Editing a minibinder against a Citricoccus Rieske subunit

An aspartate on a helix, beside a strand with backbone available for pairing, was the landmark of the site. The target was the Rieske iron-sulfur subunit of cytochrome bc1 from an unclassified Citricoccus, possibly just one domain of it, and the binder was a 66-residue miniprotein. Every structure and every verdict on binding came from prediction, not measurement.

Target sequence: MLGGAGLAAVALAGCTDQLRNQQSAPSRHVGGTPTRVLPAADLPAGTSASVEVEGRTLLLRRESAGTVHAFSAVCTHQGCTVAPATEAGRDVFACPCHGSHFAVDTGVPFGGPARRPLTAFTAAVDGDWVTVTL

Starting binder: QYVTVRVYIRFGGRRLTLWRRFPSDRSLREIRRFVRRILRRYRRGVLYIEVSGRGYPRRIRFLRSQ

Predicted complex (target, then binder):
């Protein structure tokens, strides 16, 4: 007897490929004004912080004396607040709700259910301050 | 091996978390120096500290400053 099961299997494979191809590059916050968010002395190289400023929670990572990264703390899975953490000896940004993990330098997810990077903000070390363009 | 120190701060209506790792072989003196600097800067805030790492059982420490 001719099987209809073969037709169903082909249809399912096509749908999953389309969903995966729809994920895009990290979003970036555009525009705004450089805003002082944390004294630079409080974010030495190799450290992370979370700061609340102008109604936002931001994640900060100081990689070197002149390099700082900033991201929204809003998890791209379901909007829980992401925080700095250490997992398996590595610095990460971790969501406590469903176990999403994000790289501290790029905001790209690498564990758990999140599929999109954290929103990136322009950040700088400007004199004695870390600034983030909001 | 590292000891991780996280300082949770409420200060001026804002919430901050400072996160830092210290080499475990000299971490107590350096942790104390770091914590004292943060307590001085955020003197009017509420602070508490979490320390974790191999050889250091995970602890939640609650510190208040005035």

In the starting model, the binder's second strand paired with the target's strand through backbone hydrogen bonds to Ser48, Ser50 and Glu52. The binder's helix lay over target Pro39 and that aspartate, Asp42. A script chose edits to the binder, and each variant was compared with the baseline, the best design so far.

The first variant was R15V/R21M. On the binder's pairing strand, Arg15 had made backbone hydrogen bonding and a salt bridge with target Glu52, and Arg21 a salt bridge with target Asp91. Versus the baseline, this variant was probably the weaker binder. It had no reliable placement on the target. Neither new side chain could pair with a carboxylate, a plausible cost at either position.

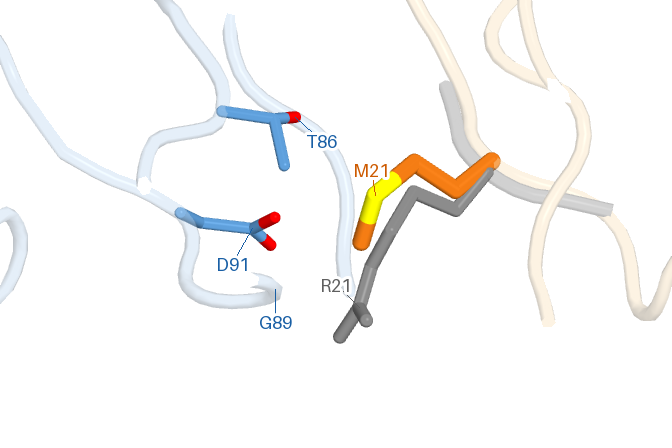
R21M overlaid on the baseline pose near target Thr86, Gly89 and Asp91, with the old side chain gray, the new one orange and target residues blue. These views use one predicted model apiece and draw its polar contacts as dashes; a bond that most other predictions lack is treated as absent in the text.

R20K changed a strand arginine that had rested against target Thr47. What it did, in the prediction, was reduce binding, and the model gave no trustworthy contacts. Lysine kept the charge, so the length or flat guanidinium group of arginine may have mattered here.

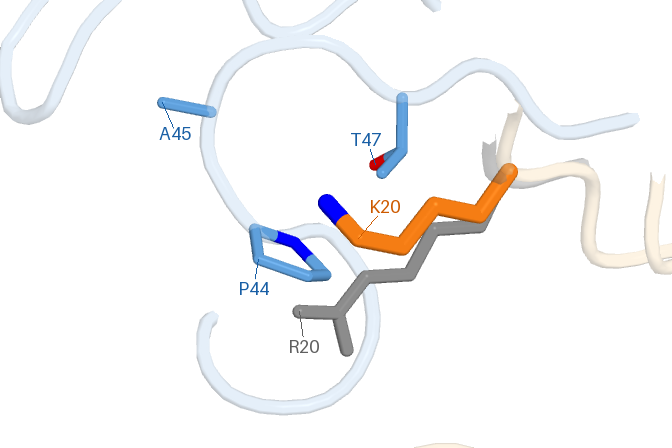
R20K beside target Pro44, Ala45 and Thr47.

L18K/I38M/R41L spanned strand and helix. Binder Leu18 had contacted target Leu38, binder Ile38 had grazed target Asp42, and binder Arg41 had lain against Pro39 while forming a salt bridge with Asp42. Predicted affinity was compromised, and the binding geometry became uncertain. A charge beside a leucine and a lost ion pair were both possible causes.

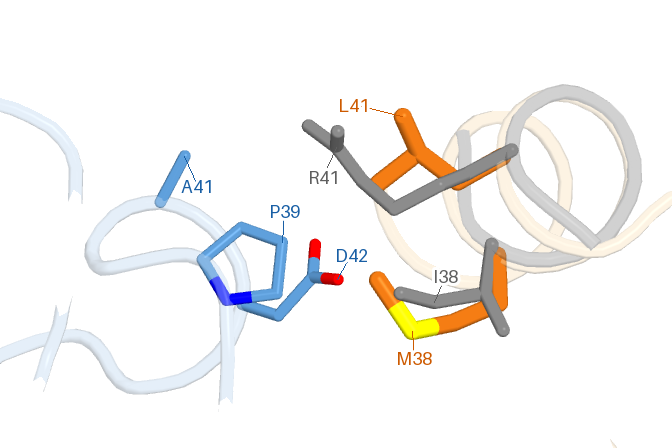
R41L and I38M overlaid on the baseline pose near target Pro39, Ala41 and Asp42.

R41L was then tried alone, replacing the helix arginine that met target Pro39 and Asp42. This variant was also probably a weaker binder than the baseline, with no dependable pose. Leucine could offer proline a nonpolar surface but had no charge for the aspartate, which suggested that the salt bridge mattered.

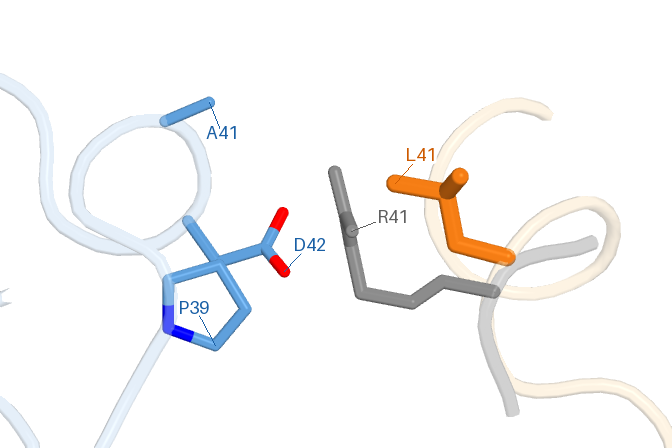
R41L near target Pro39, Ala41 and Asp42.

R14Y/R20Q/R21E replaced three strand arginines. Arg14 had hydrogen-bonded to the backbone of target Val37 and Glu52, Arg20 had touched Thr47, and Arg21 had paired with Asp91. The computed effect was to reduce binding, and no convincing complex emerged. The edits stripped positive charge from a binder facing an acidic site, and the new glutamate may have repelled Asp91.

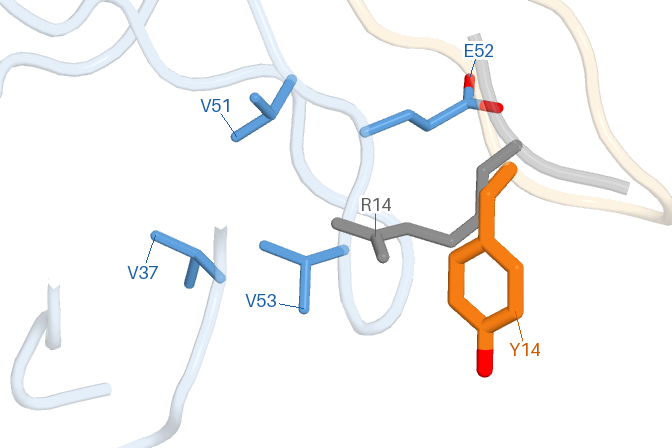
R14Y overlaid on the baseline pose near target Val37, Val51, Glu52 and Val53.

In R15H/L18R/I38Q, the outgoing binder residues had met target Glu52, Leu38 and, lightly, Asp42, respectively. Affinity was expected to be compromised. The binder's position was unresolved, leaving only chemical inference: histidine is short and mostly neutral, a poor salt-bridge partner, and arginine is an awkward neighbor for leucine.

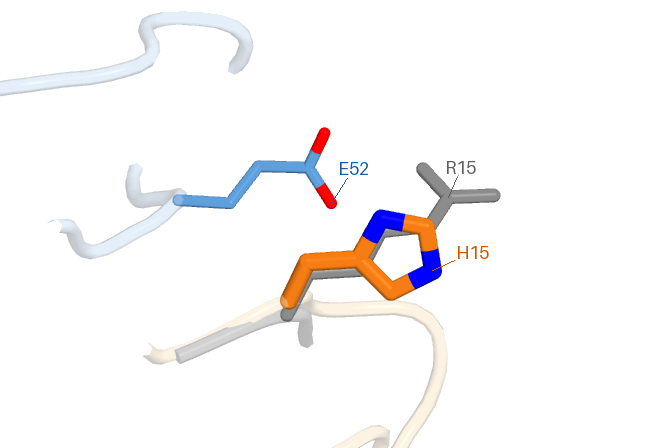
R15H overlaid on the baseline pose beside target Glu52.

L16I/R21E/Y42K altered binder Leu16, which had sat against target Val51, Arg21, the partner of Asp91, and helix residue Tyr42, which had contacted and hydrogen-bonded to target Asp42. Against the baseline, it was likely the weaker binder and could not be placed reliably. The charge reversal and the lost tyrosine looked more disruptive than the leucine isomer, though none was isolated.

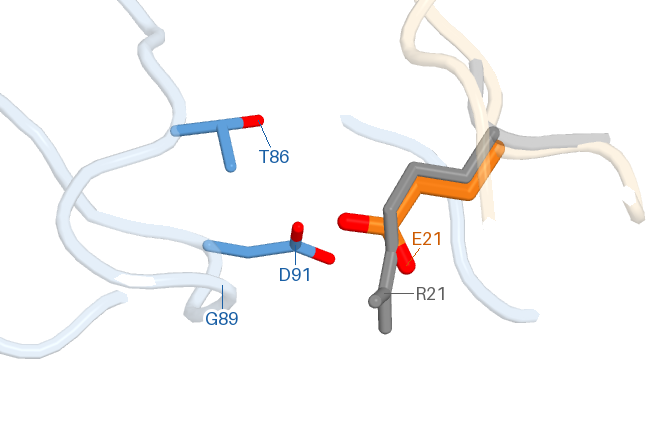
R21E overlaid on the baseline pose near target Thr86, Gly89 and Asp91.

L18M/R21F changed the binder's contact with target Leu38 and its ion pair with Asp91. The pair of edits reduced predicted binding and left the docking in doubt. Methionine preserved nonpolar character, whereas phenylalanine offered no charge to the aspartate, making R21F the likelier but unproven cause.

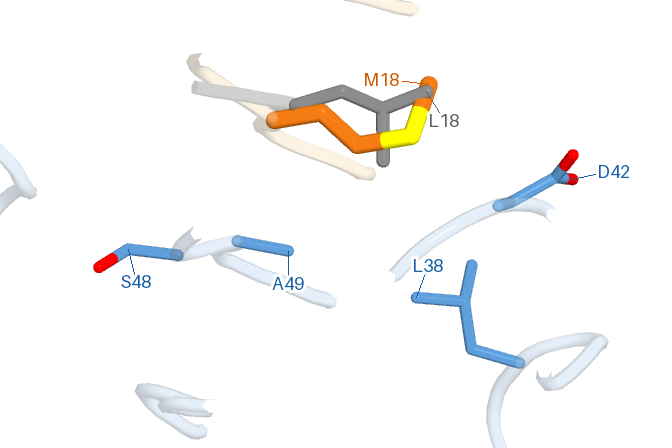
L18M overlaid on the baseline pose near target Leu38, Asp42, Ser48 and Ala49.

R15M/L16K/R21I replaced the binder arginines paired with target Glu52 and Asp91 and the leucine against Val51. Modelled affinity was compromised, and no clear arrangement appeared. The edits put nonpolar groups opposite acids and a charge opposite a valine, and any of those mismatches could have contributed.

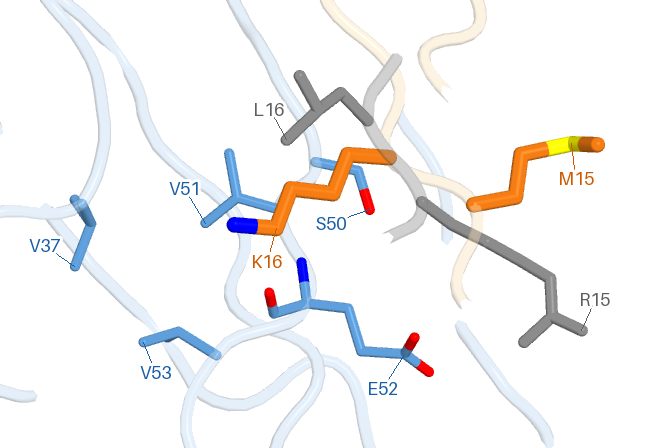
R15M and L16K overlaid on the baseline pose near target Val37 and Ser50 through Val53.

R21K changed only the binder arginine that had lain against target Asp91 and formed a salt bridge with it. Versus the baseline, this variant was predicted to be the far stronger binder. Lysine kept the salt bridge, while binder Trp19 lost contact with target Thr86. A smaller cation may have fitted better, but the contacts did not explain so large a gain. R21K became the baseline.

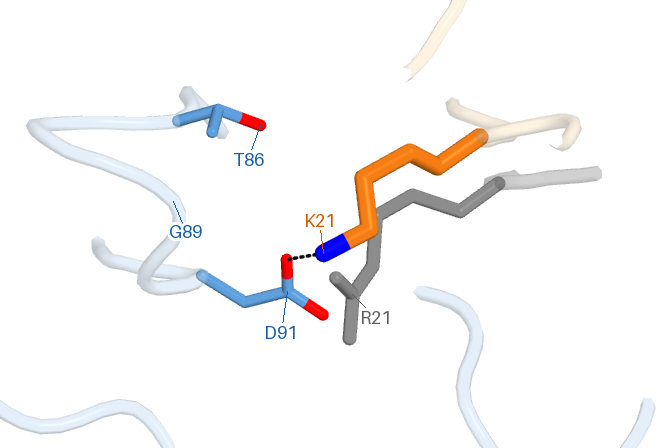
R21K near target Thr86, Gly89 and Asp91.

T17A/L18Q edited the middle of the pairing strand. Binder Thr17 had shared backbone hydrogen bonding with target Ser50, and Leu18 touched both Leu38 and Asp42 in the new baseline. What the edits did was sharply reduce predicted binding, with no credible pose. Alanine could keep the backbone pairing but favors strands less, and glutamine may have been too polar for target Leu38.

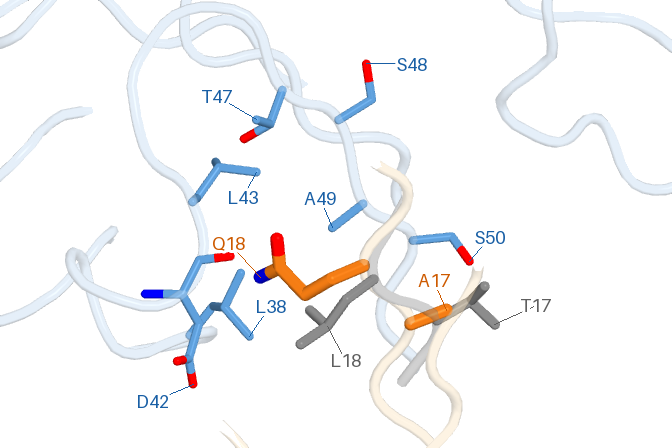
L18Q and T17A overlaid on the baseline pose near target Leu38, Asp42, Leu43 and Thr47 through Ser50.

R14E/Y42F changed binder Arg14, hydrogen-bonded to the backbone of target Val37 and Glu52, and binder Tyr42, hydrogen-bonded to Asp42. Predicted affinity was badly compromised, and the interface could not be defined. Glutamate cannot donate to backbone carbonyls and phenylalanine lacks the hydroxyl, so each edit plausibly removed a useful donor.

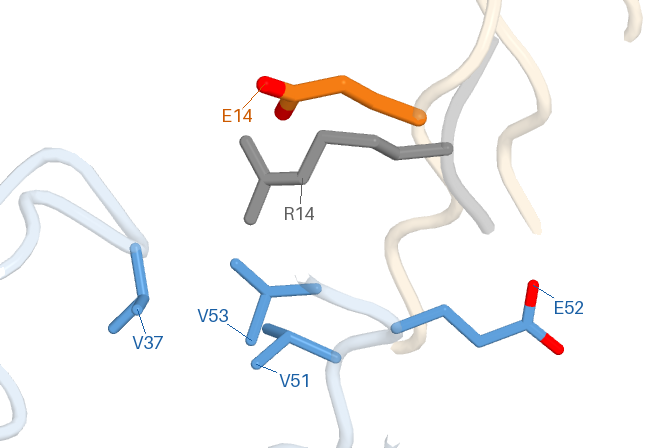
R14E overlaid on the baseline pose near target Val37, Val51, Glu52 and Val53.

R6Y/R15Q/Y42V reached the binder's first strand, where Arg6 had hydrogen-bonded to the backbone of target Pro84. Binder Arg15 had lain along Glu52, and Tyr42 against Asp42. This variant was probably much weaker than the baseline, and its placement was unreliable. Lost positive charge or lost hydrogen bonding could have been responsible, but the effects were inseparable.

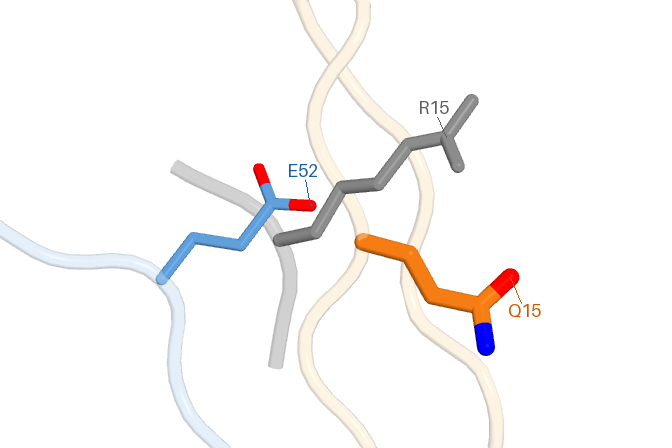
R15Q overlaid on the baseline pose beside target Glu52.

R20E reversed the charge of a binder arginine that, in this baseline, hydrogen-bonded to the backbone of target Asp42 and contacted Pro44 and Thr47. The modelled result was a steep reduction in binding, without a settled pose. Glutamate could not donate that hydrogen bond and brought negative charge near Asp42. Together with R20K, this pointed to a preference for arginine itself.

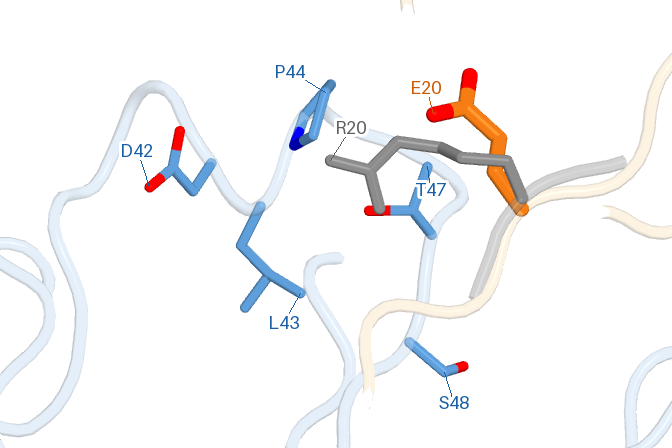
R20E near target Asp42, Leu43, Pro44, Thr47 and Ser48.

L16R/I38Q replaced binder Leu16, against target Val51, and binder Ile38, which only brushed Asp42. Expected affinity was severely compromised, and no dependable contacts could be read. Both edits traded nonpolar side chains for polar ones. Arginine may have suited the valine poorly, or glutamine may have disturbed the binder's own packing.

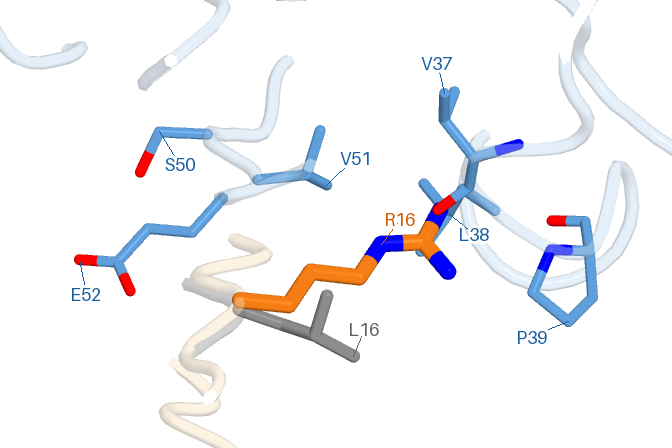
L16R overlaid on the baseline pose near target Val37 through Pro39 and Ser50 through Glu52.

L16A/R20V/Y42A shortened the binder side chains that had met target Val51, the stretch from Asp42 to Thr47, and Asp42 itself, respectively. Relative to the baseline, it was likely the far weaker binder, with an uncertain binding mode. The smaller residues presumably covered less surface, and none had a side-chain hydrogen-bond donor.

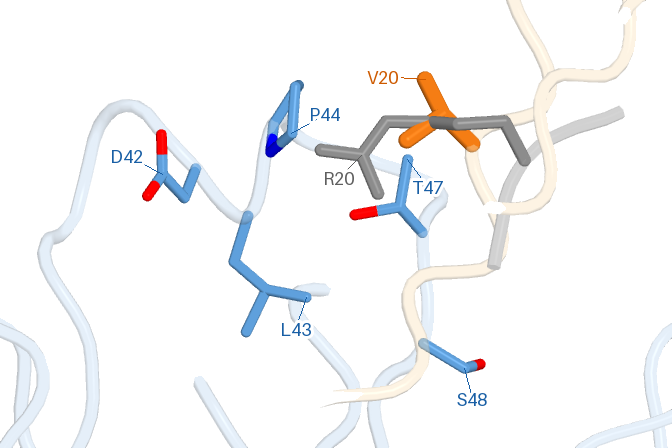
R20V near target Asp42, Leu43, Pro44, Thr47 and Ser48.

W19H/F34Y changed two binder aromatics. Trp19 had paired through its backbone with target Ser48 and touched Ser48, Pro84, Ala85 and Asp91, while Phe34 in the helix had made no consistent target contact. What the edits did was boost predicted binding. His19 kept the pairing and most of those contacts, gave up Asp91 and hydrogen-bonded to target Thr86. Tyr34 still had no steady partner. Elsewhere, binder Tyr2 reached target Gly89, Arg15 added backbone hydrogen bonding to Glu52, and Leu18 left Asp42. A smaller, more polar ring may have suited the threonine, although neither edit was tested alone. Both were carried forward.

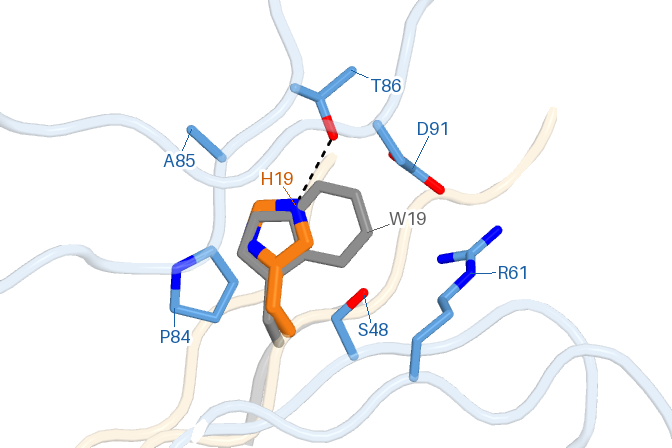
W19H near target Ser48, Arg61, Pro84, Ala85, Thr86 and Asp91.

L16I/T17L/L18V changed consecutive residues of the pairing strand, which had contacted target Val51, the Ser50 backbone and Leu38, respectively. Predicted affinity was improved. Ile16 touched both Val51 and Leu38, Leu17 kept the backbone pairing, and Val18 only skimmed Asp42, Ser48 and Ala49. Binder Tyr34 now met target Pro44 and hydrogen-bonded to the Asp42 backbone, while His19 lost its packing against Ser48. The smaller valine may have let the helix settle closer as isoleucine took over Leu38. L16I had also appeared in a variant predicted to be weaker, so credit belonged to the combination, which became the baseline.

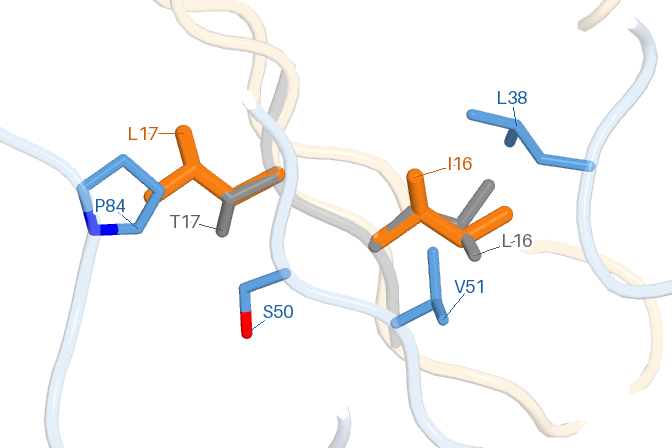
L16I and T17L near target Leu38, Ser50, Val51 and Pro84.

The best design overall carried L16I/T17L/L18V/W19H/R21K/F34Y. It was predicted to bind far better than the start, and its interface was modelled with confidence.

Final binder: QYVTVRVYIRFGGRRILVHRKFPSDRSLREIRRYVRRILRRYRRGVLYIEVSGRGYPRRIRFLRSQ

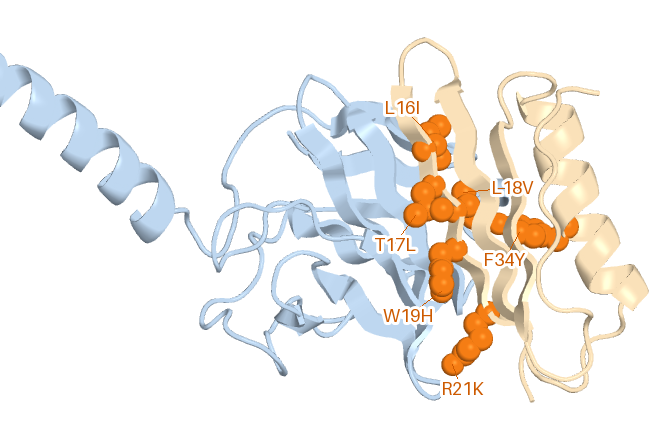
The final complex, with the target pale blue, the binder pale orange and side chains that differ from the start as orange spheres.

The predictions favored a binder strand paired through positions 15, 17 and 19 with target Glu52, Ser50 and Ser48. Along it, they favored nonpolar residues at 16 through 18, with Ile16 covering target Leu38 and Val51, and a histidine at 19 reaching Thr86. Cations flanked that stretch: Arg14 at the Val37 and Glu52 backbone, Arg15 at the Glu52 carboxylate, Arg20 over Pro44 and Thr47, and Lys21 by Asp91, where it also hydrogen-bonded to the Gly89 backbone in the final model. Binder Arg6 held the target's Pro84 backbone. Around target Asp42, the favored helix supplied Arg41 for a salt bridge, Tyr34 and Tyr42 for hydrogen bonds, and Ile38 for packing.

Single edits gave the firmest evidence, favoring lysine over arginine at binder position 21 and keeping arginine at 20 and 41. The other preferences rested on combined edits. The predictions argued against acidic residues at 14, 20 or 21, nonpolar replacements opposite the target's carboxylates, charged or polar side chains at 16 and 18, and giving up the tyrosine at 42.